# Reading a nanobody interface on a DUF6894 protein

A tryptophan sits in a short loop between helical stretches of our target, a DUF6894 domain-containing protein from Methylobacterium. Its large indole ring offers both a surface for packing and a hydrogen-bond donor. The binder is a 119-residue nanobody. All structures here, and every gain, loss or tie, are computational estimates rather than measurements.

Target sequence: MRLMARYFFDVHDSQVTTLDEYGAECADRAAVADEALRVLCEIAGDWPQRHLHHGLRVTVRDGSGHIVHAASIQLSAQWLDEDRPATTPSTRTSGIAA

Starting nanobody: QVQLVESGGGLVQAGGTLKLSCAASGSDFELGSMAWYRQAPGKQRELVASIRSRDRTYYADSVKGRFTISKDNAENTLYLRMNSLKPEDTAVYYCKALVLRGGRYGLYWGQGTQVTVSS

This is the structural model for those sequences.
């Protein structure tokens, strides 16, 4: 039998912070760390264009409100062929939308 | 607000089949990744299966080949078809969804549905 505790996974997206109102029960610190990474990867994977060239960070609060863990992810992407001599007019490069 | 409601649980004999549903409702939201978790008495909640917004799926080893996760984007509904059920699958099954609403992210959970597999 394990003692479960509830942790809250707050998401920090540039200037916006979303507090986790539900939380998740975790048995140990490894479970807390895994859930923090899963949240980051789910957000980045679901909406990659929103987080391109921006950091995402999760902070984890315990039941007393103390921050006990943090994780982050950074997405970047770039076209590597935009240095080549043009073979056709390059309106196909849709650049990074900001 | 977004609400998740599970249904489809029940009592079934070993070897049987169940199909769980999780309906997401609310106004002005976009669903991301969704997942099924389960929790048996005295055990920690574990991930059973997940599906990302681009239909990439994951299954826990204990259910791979027996369970199928799917979603209906038009109805905002997540499904779990459970075949070849075993007594070890007995648990409360919870739906989780990642939601984007008004530029904010939310992780939402349903209240759970009981699945009991008798030998």
């Amino acid at each position: 039998m394990r003692l479960m505790a509830r942790y809250f996974f707050d998401v920090h997206d540039s200037q916006v912070t979303t507090l986790d109102e539900y939380g998740a029960e975790c048995a140990d610190r490894a479970a807390v760390a895994d859930e923090a990474l899963r949240v980051l990867c789910e957000i980045a994977g679901d909406w990659p264009q929103r987080h391109l060239h921006h950091g995402l960070r999760v902070t984890v609060r315990d039941g007393s409100g103390h921050i006990v863990h943090a994780a982050s992810i950074q997405l970047s992407a770039q076209w590597l062929d935009e240095d080549r001599p043009a073979t056709t007019p390059s309106t196909r490069t849709s650049g990074i939308a900001a | 607000q977004v609400q998740l409601v599970e249904s489809g649980g029940g009592l079934v004999q070993a070897g049987g089949t169940l199909k769980l549903s999780c309906a997401a409702s609310g106004s002005d939201f976009e669903l991301g990744s969704m997942a099924w978790y389960r929790q048996a008495p005295g055990k920690q909640r574990e991930l059973v299966a997940s599906i990302r917004s681009r239909d990439r799926t994951y299954y826990a080893d204990s259910v791979k080949g027996r369970f199928t996760i799917s979603k209906d984007n038009a109805e905002n509904t997540l499904y779990l078809r459970m075949n070849s059920l075993k007594p070890e699958d007995t648990a409360v099954y919870y739906c989780k969804a990642l939601v984007l609403r008004g530029g904010r992210y939310g992780l939402y959970w349903g209240q759970g549905t009981q699945v009991t597999v008798s030998s």

Numbering runs sequentially along each chain, not by an antibody scheme. The tryptophan is target W47. Beside it, a helix presents E35, R38, V39, E42, I43 and D46, while R50 and H51 follow it and strands contribute V11, D13 and V16 to T18. Every mutation is in the binder, and each candidate is built on and compared with the best design so far, initially the starting nanobody.

## 1. L98->V and R104->Y

In CDR3, L98 packs against target E42, I43 and W47, while R104 only brushes the strand around target T17. The predicted verdict on L98->V with R104->Y is unchanged binding. The shorter valine loses target I43, and the tyrosine settles against V16, T17 and T18. These effects may cancel, or both may be small. Neither mutation is kept.

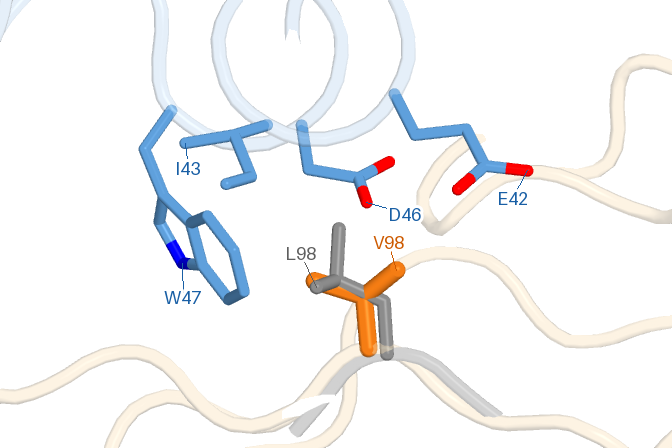
L98->V near target E42, I43, D46 and W47, with the old side chain gray, the new one orange and target residues blue. These views use one predicted model apiece and draw its polar contacts as dashes; the text goes by what most predictions agree on, which may be fewer bonds.

## 2. K96->N and L100->V

K96 in CDR3 forms a salt bridge with target E42 but lies near the like-charged R38, and L100 rests on target W47 and R50. With K96->N and L100->V, the modelled interaction is essentially unaffected. Asparagine makes no lasting contact, and valine retains only target W47. Perhaps removing an attraction together with a repulsion costs little. The starting design stays.

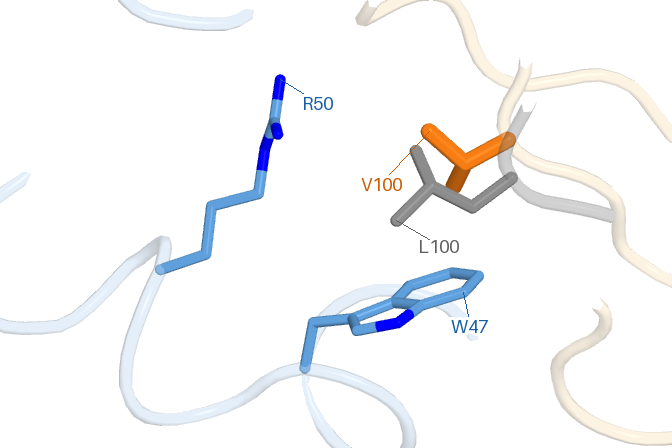
L100->V beside target W47 and R50.

## 3. S53->N and L100->F

S53 in CDR2 grazes target G45 and D46, and L100 lies against W47 and R50. Once S53->N and L100->F are introduced, the binder is predicted to be neither tighter nor weaker. Asparagine hydrogen-bonds to the target D46 backbone, phenylalanine keeps leucine's partners, and binder E30 gains a salt bridge to target R50. The added contacts do not explain the tie, and the pair is dropped.

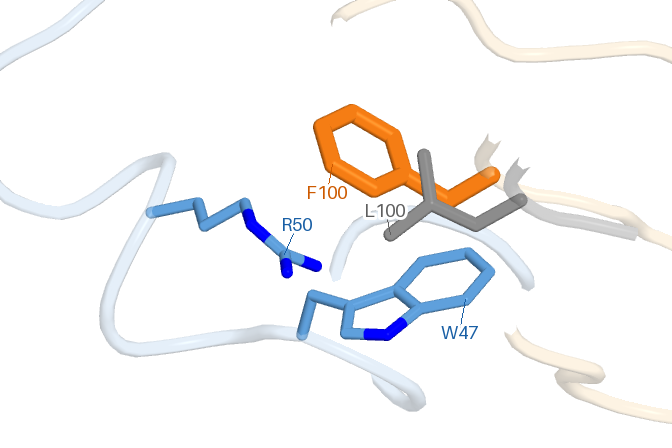
L100->F with target W47 and R50.

## 4. S33->T and S53->R

S33 in CDR1 touches target E42 and hydrogen-bonds to D46, which S53 scarcely reaches. In the calculations, S33->T with S53->R strengthens binding greatly. Threonine preserves serine's contacts. Arginine lies against target D46 and W47 and adds a backbone hydrogen bond with D46, although binder K96 loses its bridge to target E42. A long, positive side chain plausibly suits this acidic, aromatic patch, but threonine may share the credit. This becomes the best design so far.

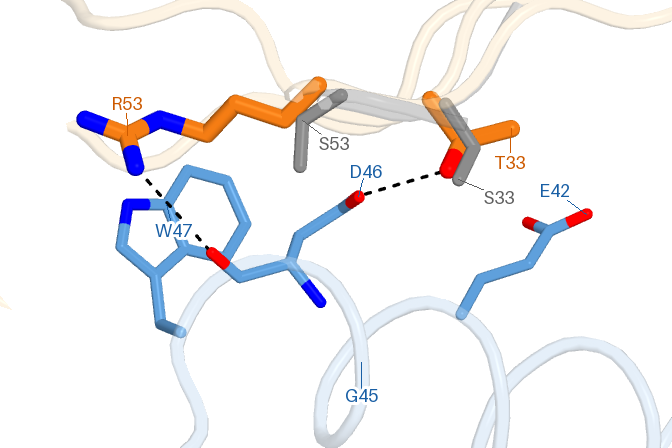
S33->T and S53->R among target E42, G45, D46 and W47.

## 5. Y105->W and Y108->I

Y105 in CDR3 nestles among target V11, D13, I43, W47 and H51, hydrogen-bonding to R50, H51 and, through backbone, T18. Y108 hardly meets target Y22. The computed verdict on Y105->W with Y108->I is reduced binding. Tryptophan still packs widely and bonds to target D13, and isoleucine reaches Y22, but the hydrogen bonds to R50 and H51 disappear. Tyrosine's hydroxyl may matter more than a bigger ring. Both mutations are discarded.

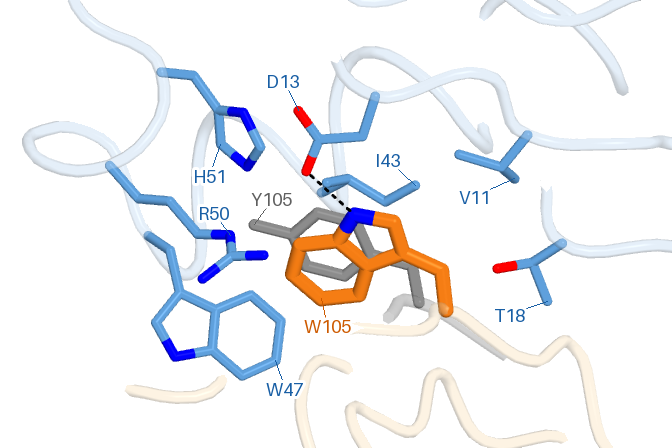
Y105->W surrounded by target V11, D13, T18, I43, W47, R50 and H51.

## 6. L31->P and K96->L

L31 in CDR1 skims target W47, and K96 now pairs with target E35. With L31->P and K96->L, the predicted interaction suffers badly. Leucine loses the salt bridge and only grazes target R38, while proline stays peripheral. Since K96->N was tolerated earlier, the missing charge is an uncertain explanation, and proline may instead distort CDR1. Candidate 4 stands.

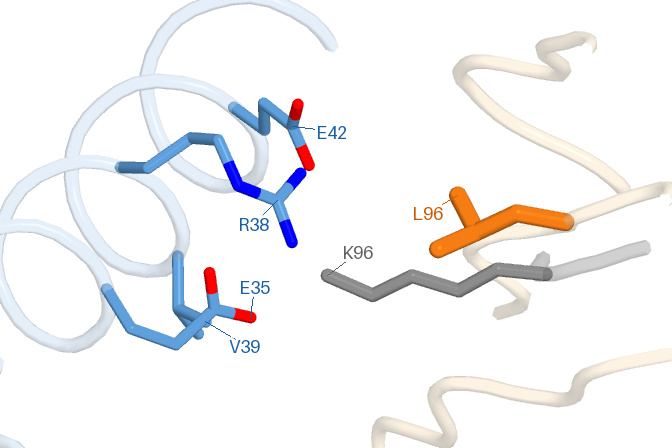
K96->L near target E35, R38, V39 and E42.

## 7. L100->K and Y105->N

L100 and Y105 both lie against target W47 and both engage R50. Once L100->K and Y105->N are introduced, the binder is predicted to be much weaker. No reliable pose emerges, so new contacts cannot be read. Lysine would bring a positive charge near target R50, and asparagine would remove a broad ring. Either could be responsible, and neither is kept.

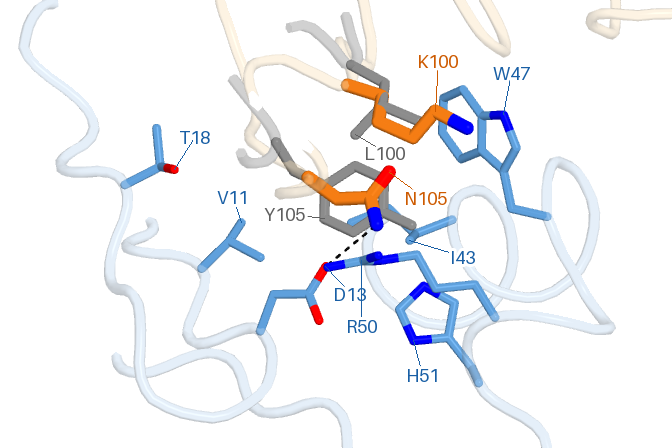
Y105->N and L100->K with target residues including I43, W47, R50 and H51.

## 8. G32->K and G103->K

G32 in CDR1 sits at the edge of target D46 and W47, and G103 in CDR3 at the edge of D13 and R50. The calculations have G32->K with G103->K weakening binding. K32 forms a salt bridge with target D46, and K103 contacts R50. However, binder T33 loses its hydrogen bonds to target D46, and binder E30 its bond to W47. The new bridge seems to displace a better arrangement, and the pair is dropped.

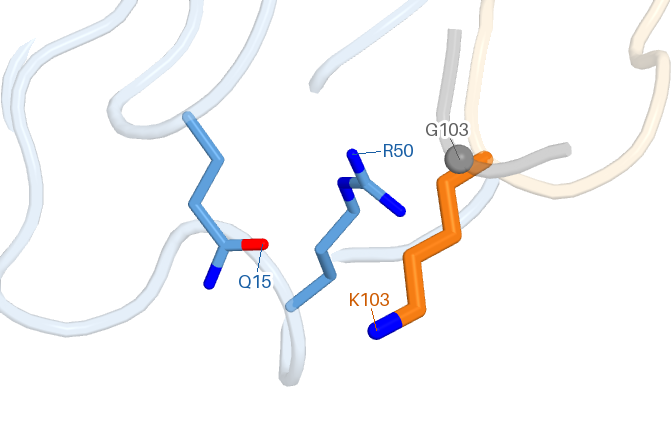
G103->K beside target Q15 and R50.

## 9. R53->Q and Y105->S

R53 leans on target D46 and W47, while Y105 spans the helices and strands. The predicted verdict on R53->Q with Y105->S is sharply reduced binding. Glutamine makes only glancing contact. Serine keeps target I43, W47 and H51 but loses V11, T18 and R50. Both positions give up contact, so either or both could explain the drop. Candidate 4 remains the best design so far.

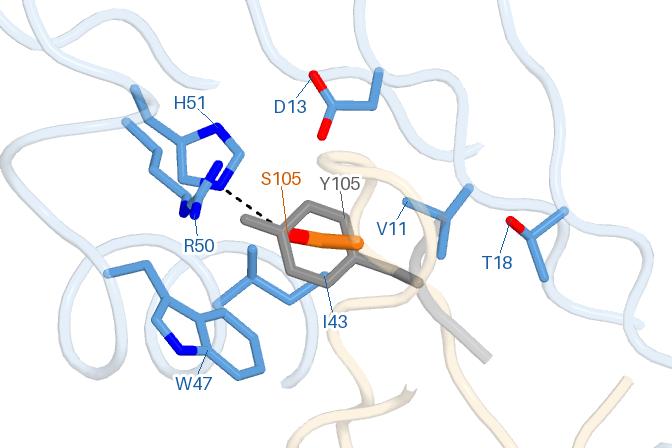
Y105->S amid target V11, D13, T18, I43, W47, R50 and H51.

## 10. G32->D and L107->D

G32 borders target D46 and W47, and L107 in CDR3 covers target V39. With G32->D and L107->D, the computed interaction suffers severely, and the binder finds no dependable pose. One aspartate would approach the like-charged target D46, and the other would replace a hydrophobic contact with a charge near D20 and E42. Repulsion is a reasonable guess. Neither mutation is kept.

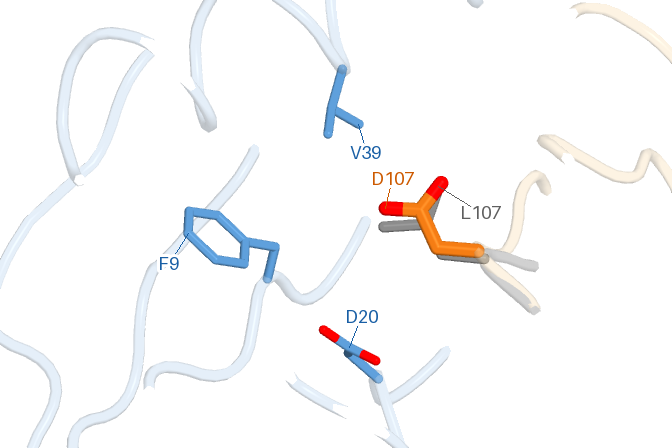
L107->D, laid onto the earlier design's pose, near target F9, D20 and V39.

## 11. T33->R and L98->G

T33 hydrogen-bonds to target D46, and L98 fills the space by E42, I43 and W47. Once T33->R and L98->G are introduced, the modelled binder becomes far weaker. Arginine gains a salt bridge to target E42 but keeps only the backbone bond with D46. Glycine abandons leucine's packing, and binder E30 and R53 lose hydrogen bonds. The new ion pair apparently cannot offset these losses, so candidate 4 stays.

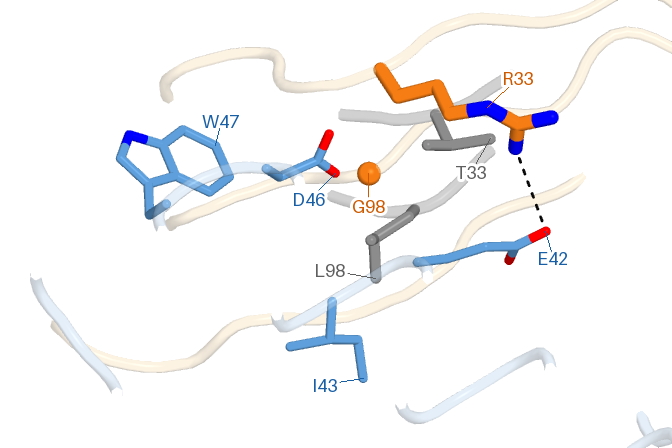
T33->R and L98->G with target E42, I43, D46 and W47.

## 12. E30->R and L100->I

E30 in CDR1 hydrogen-bonds to target W47, and L100 packs against W47 and R50. The prediction for E30->R with L100->I is a large loss of binding. Arginine pairs with target D46, isoleucine leaves W47 and R50, and binder T33 and R53 lose their hydrogen bonds to D46. Because valine and phenylalanine were tolerated at position 100, suspicion leans toward R30 competing for that aspartate. The pair is discarded.

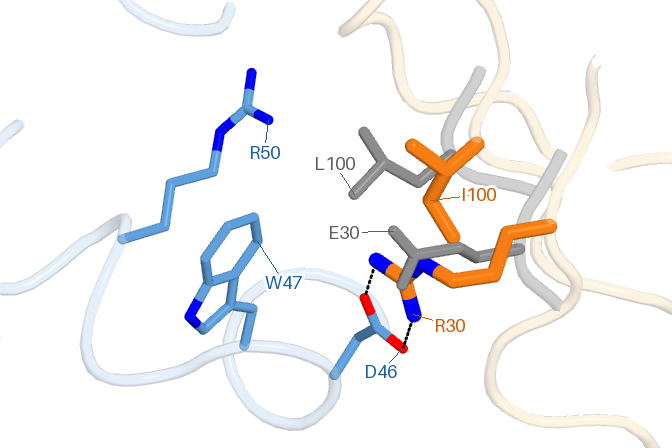
L100->I and E30->R around target D46, W47 and R50.

## 13. R53->K and L107->M

R53 engages target D46 and W47, and L107 touches V39. The computed verdict on R53->K with L107->M is unchanged binding. Lysine reproduces arginine's contacts, while methionine keeps target V39 and also reaches D20. This suggests that length and positive charge matter more at position 53 than arginine's particular head group. Candidate 4 is retained.

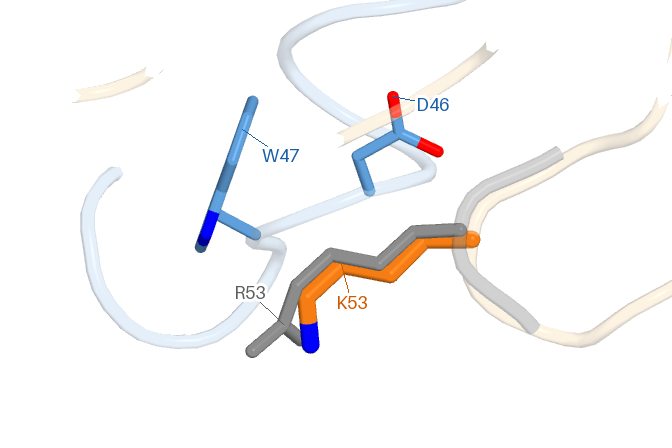
R53->K against target D46 and W47.

## 14. G103->D and L107->Y

G103 lies just off target D13 and R50, and L107 offers V39 a purely hydrophobic contact. With G103->D and L107->Y, the predicted interaction benefits. Aspartate packs against target V16. Tyrosine still covers V39 and adds a hydrogen bond to target E42, a combination that should suit a helix with greasy and acidic residues side by side. Neither mutation is tested alone, and both enter the best design so far.

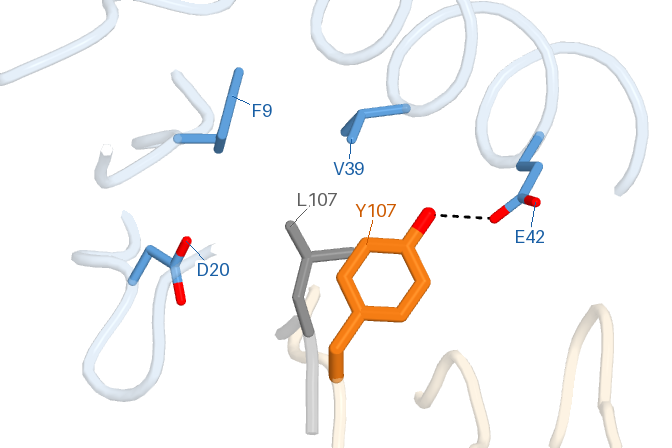
L107->Y among target F9, D20, V39 and E42.

## 15. R52->S and D103->R

R52 in CDR2 makes only slight contact with target E42 and D46, and D103 rests on V16. Once R52->S and D103->R are introduced, the binder is expected to be tighter. Serine barely reaches target D46, and arginine rests on V16 as aspartate did, so the contacts do not explain the gain. Position 103 appears to accept either charge. Both mutations are carried forward.

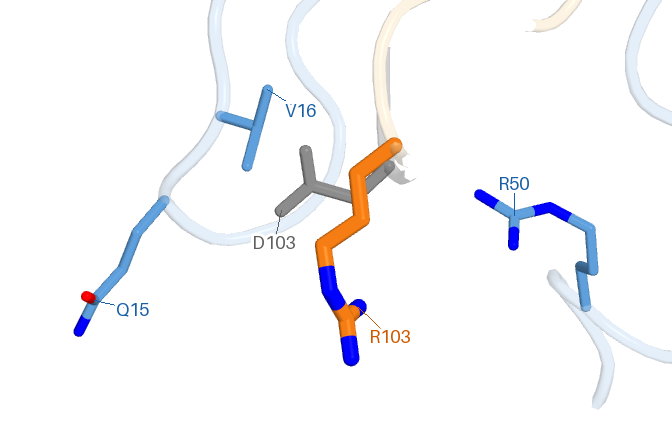
D103->R near target Q15, V16 and R50.

## 16. G32->S and K96->T

G32 fringes target D46 and W47, while K96 bridges to E35 and sits near R38. In the calculations, G32->S with K96->T weakens binding drastically, leaving no trustworthy pose. Even a small side chain at position 32 might crowd the interface or restrict the CDR1 backbone, though the loss of lysine could also contribute. Candidate 15 remains the best design so far.

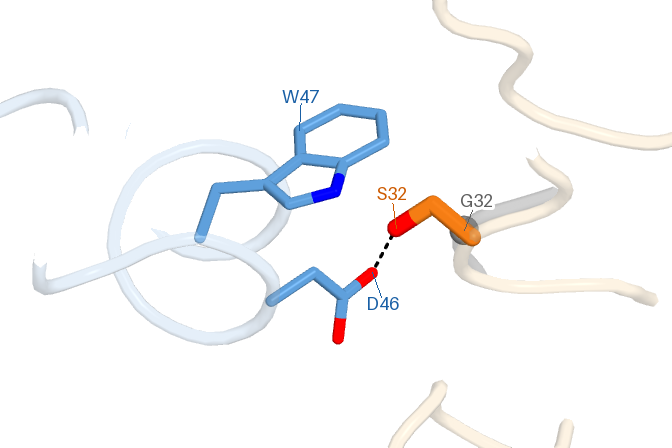
G32->S beside target D46 and W47.

## 17. E30->V and S52->Y

E30 accepts a hydrogen bond from target W47, and S52 lies at the margin of D46. The predicted verdict on E30->V with S52->Y is greatly reduced binding. Neither new residue holds a steady contact, and binder R53 loses its grip on target D46 and W47. Valine's side chain cannot hydrogen-bond, and the bulky tyrosine may dislodge its neighbour. Both are dropped.

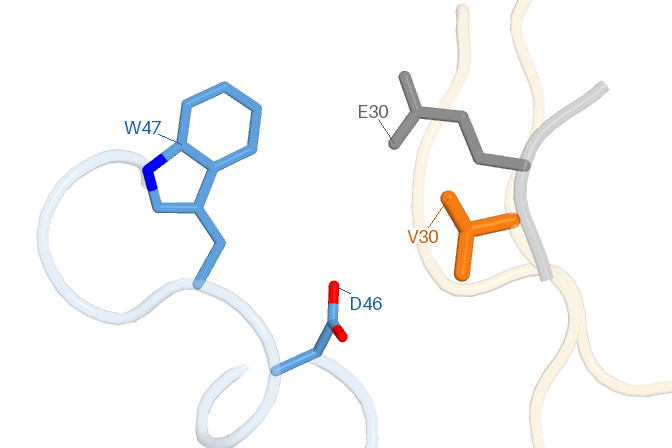
E30->V near target D46 and W47.

## 18. G32->Y and R54->F

G32 flanks target D46 and W47, and R54 in CDR2 brushes G45 and P48. With G32->Y and R54->F, the modelled interaction suffers heavily, and no credible pose is found. Every candidate replacing G32 has fared worse, which suggests a need for glycine, although each also carries a second mutation. This pair is not kept.

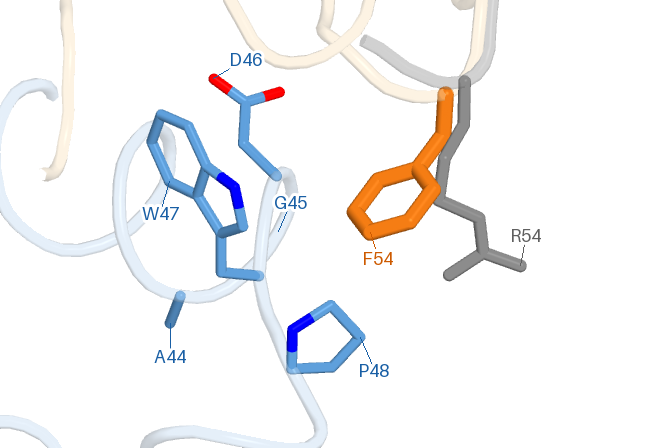
R54->F, laid onto the earlier design's pose, by target A44, G45, D46, W47 and P48.

## What this target wants from a binder

The best design overall is candidate 15, with a confidently modelled interface and far better predicted binding than the start. It carries S33->T, R52->S, S53->R, G103->R and L107->Y.

Final nanobody: QVQLVESGGGLVQAGGTLKLSCAASGSDFELGTMAWYRQAPGKQRELVASISRRDRTYYADSVKGRFTISKDNAENTLYLRMNSLKPEDTAVYYCKALVLRGRRYGYYWGQGTQVTVSS

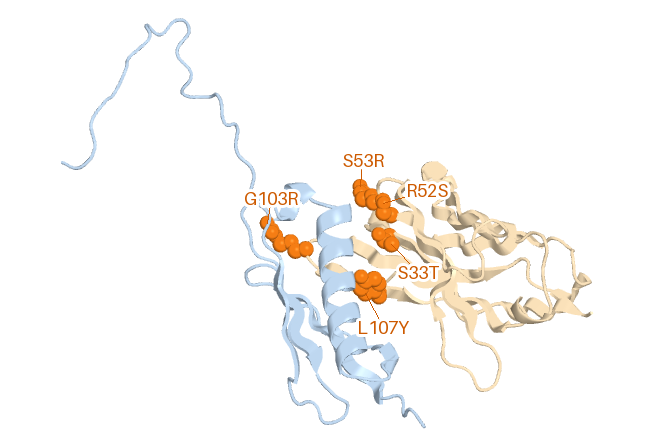
The whole final complex, with the target pale blue, the binder pale orange and side chains that differ from the start as orange spheres.

The predictions favor a binder that surrounds target D46 and W47. That means a hydrogen-bond acceptor such as glutamate at binder position 30, glycine at 32, a small hydroxyl residue at 33, and arginine or lysine at 53, with serine suiting neighbouring position 52.

In CDR3, they favor hydrophobic side chains at 98 and 100 against target W47, tyrosine at 105 to pack there while bonding to R50 and H51, and tyrosine at 107 to serve both V39 and E42. Binder R103 and R104 cover target V16, and lysine is the cautious choice at 96, opposite target E35.

Because mutations come in pairs, individual blame is tentative. The predictions nonetheless argue against replacing binder G32 or Y105, stripping the side chain from 98, putting proline at 31 or aspartate at 107, and adding salt bridges at the expense of the hydrogen bonds around target D46 and W47.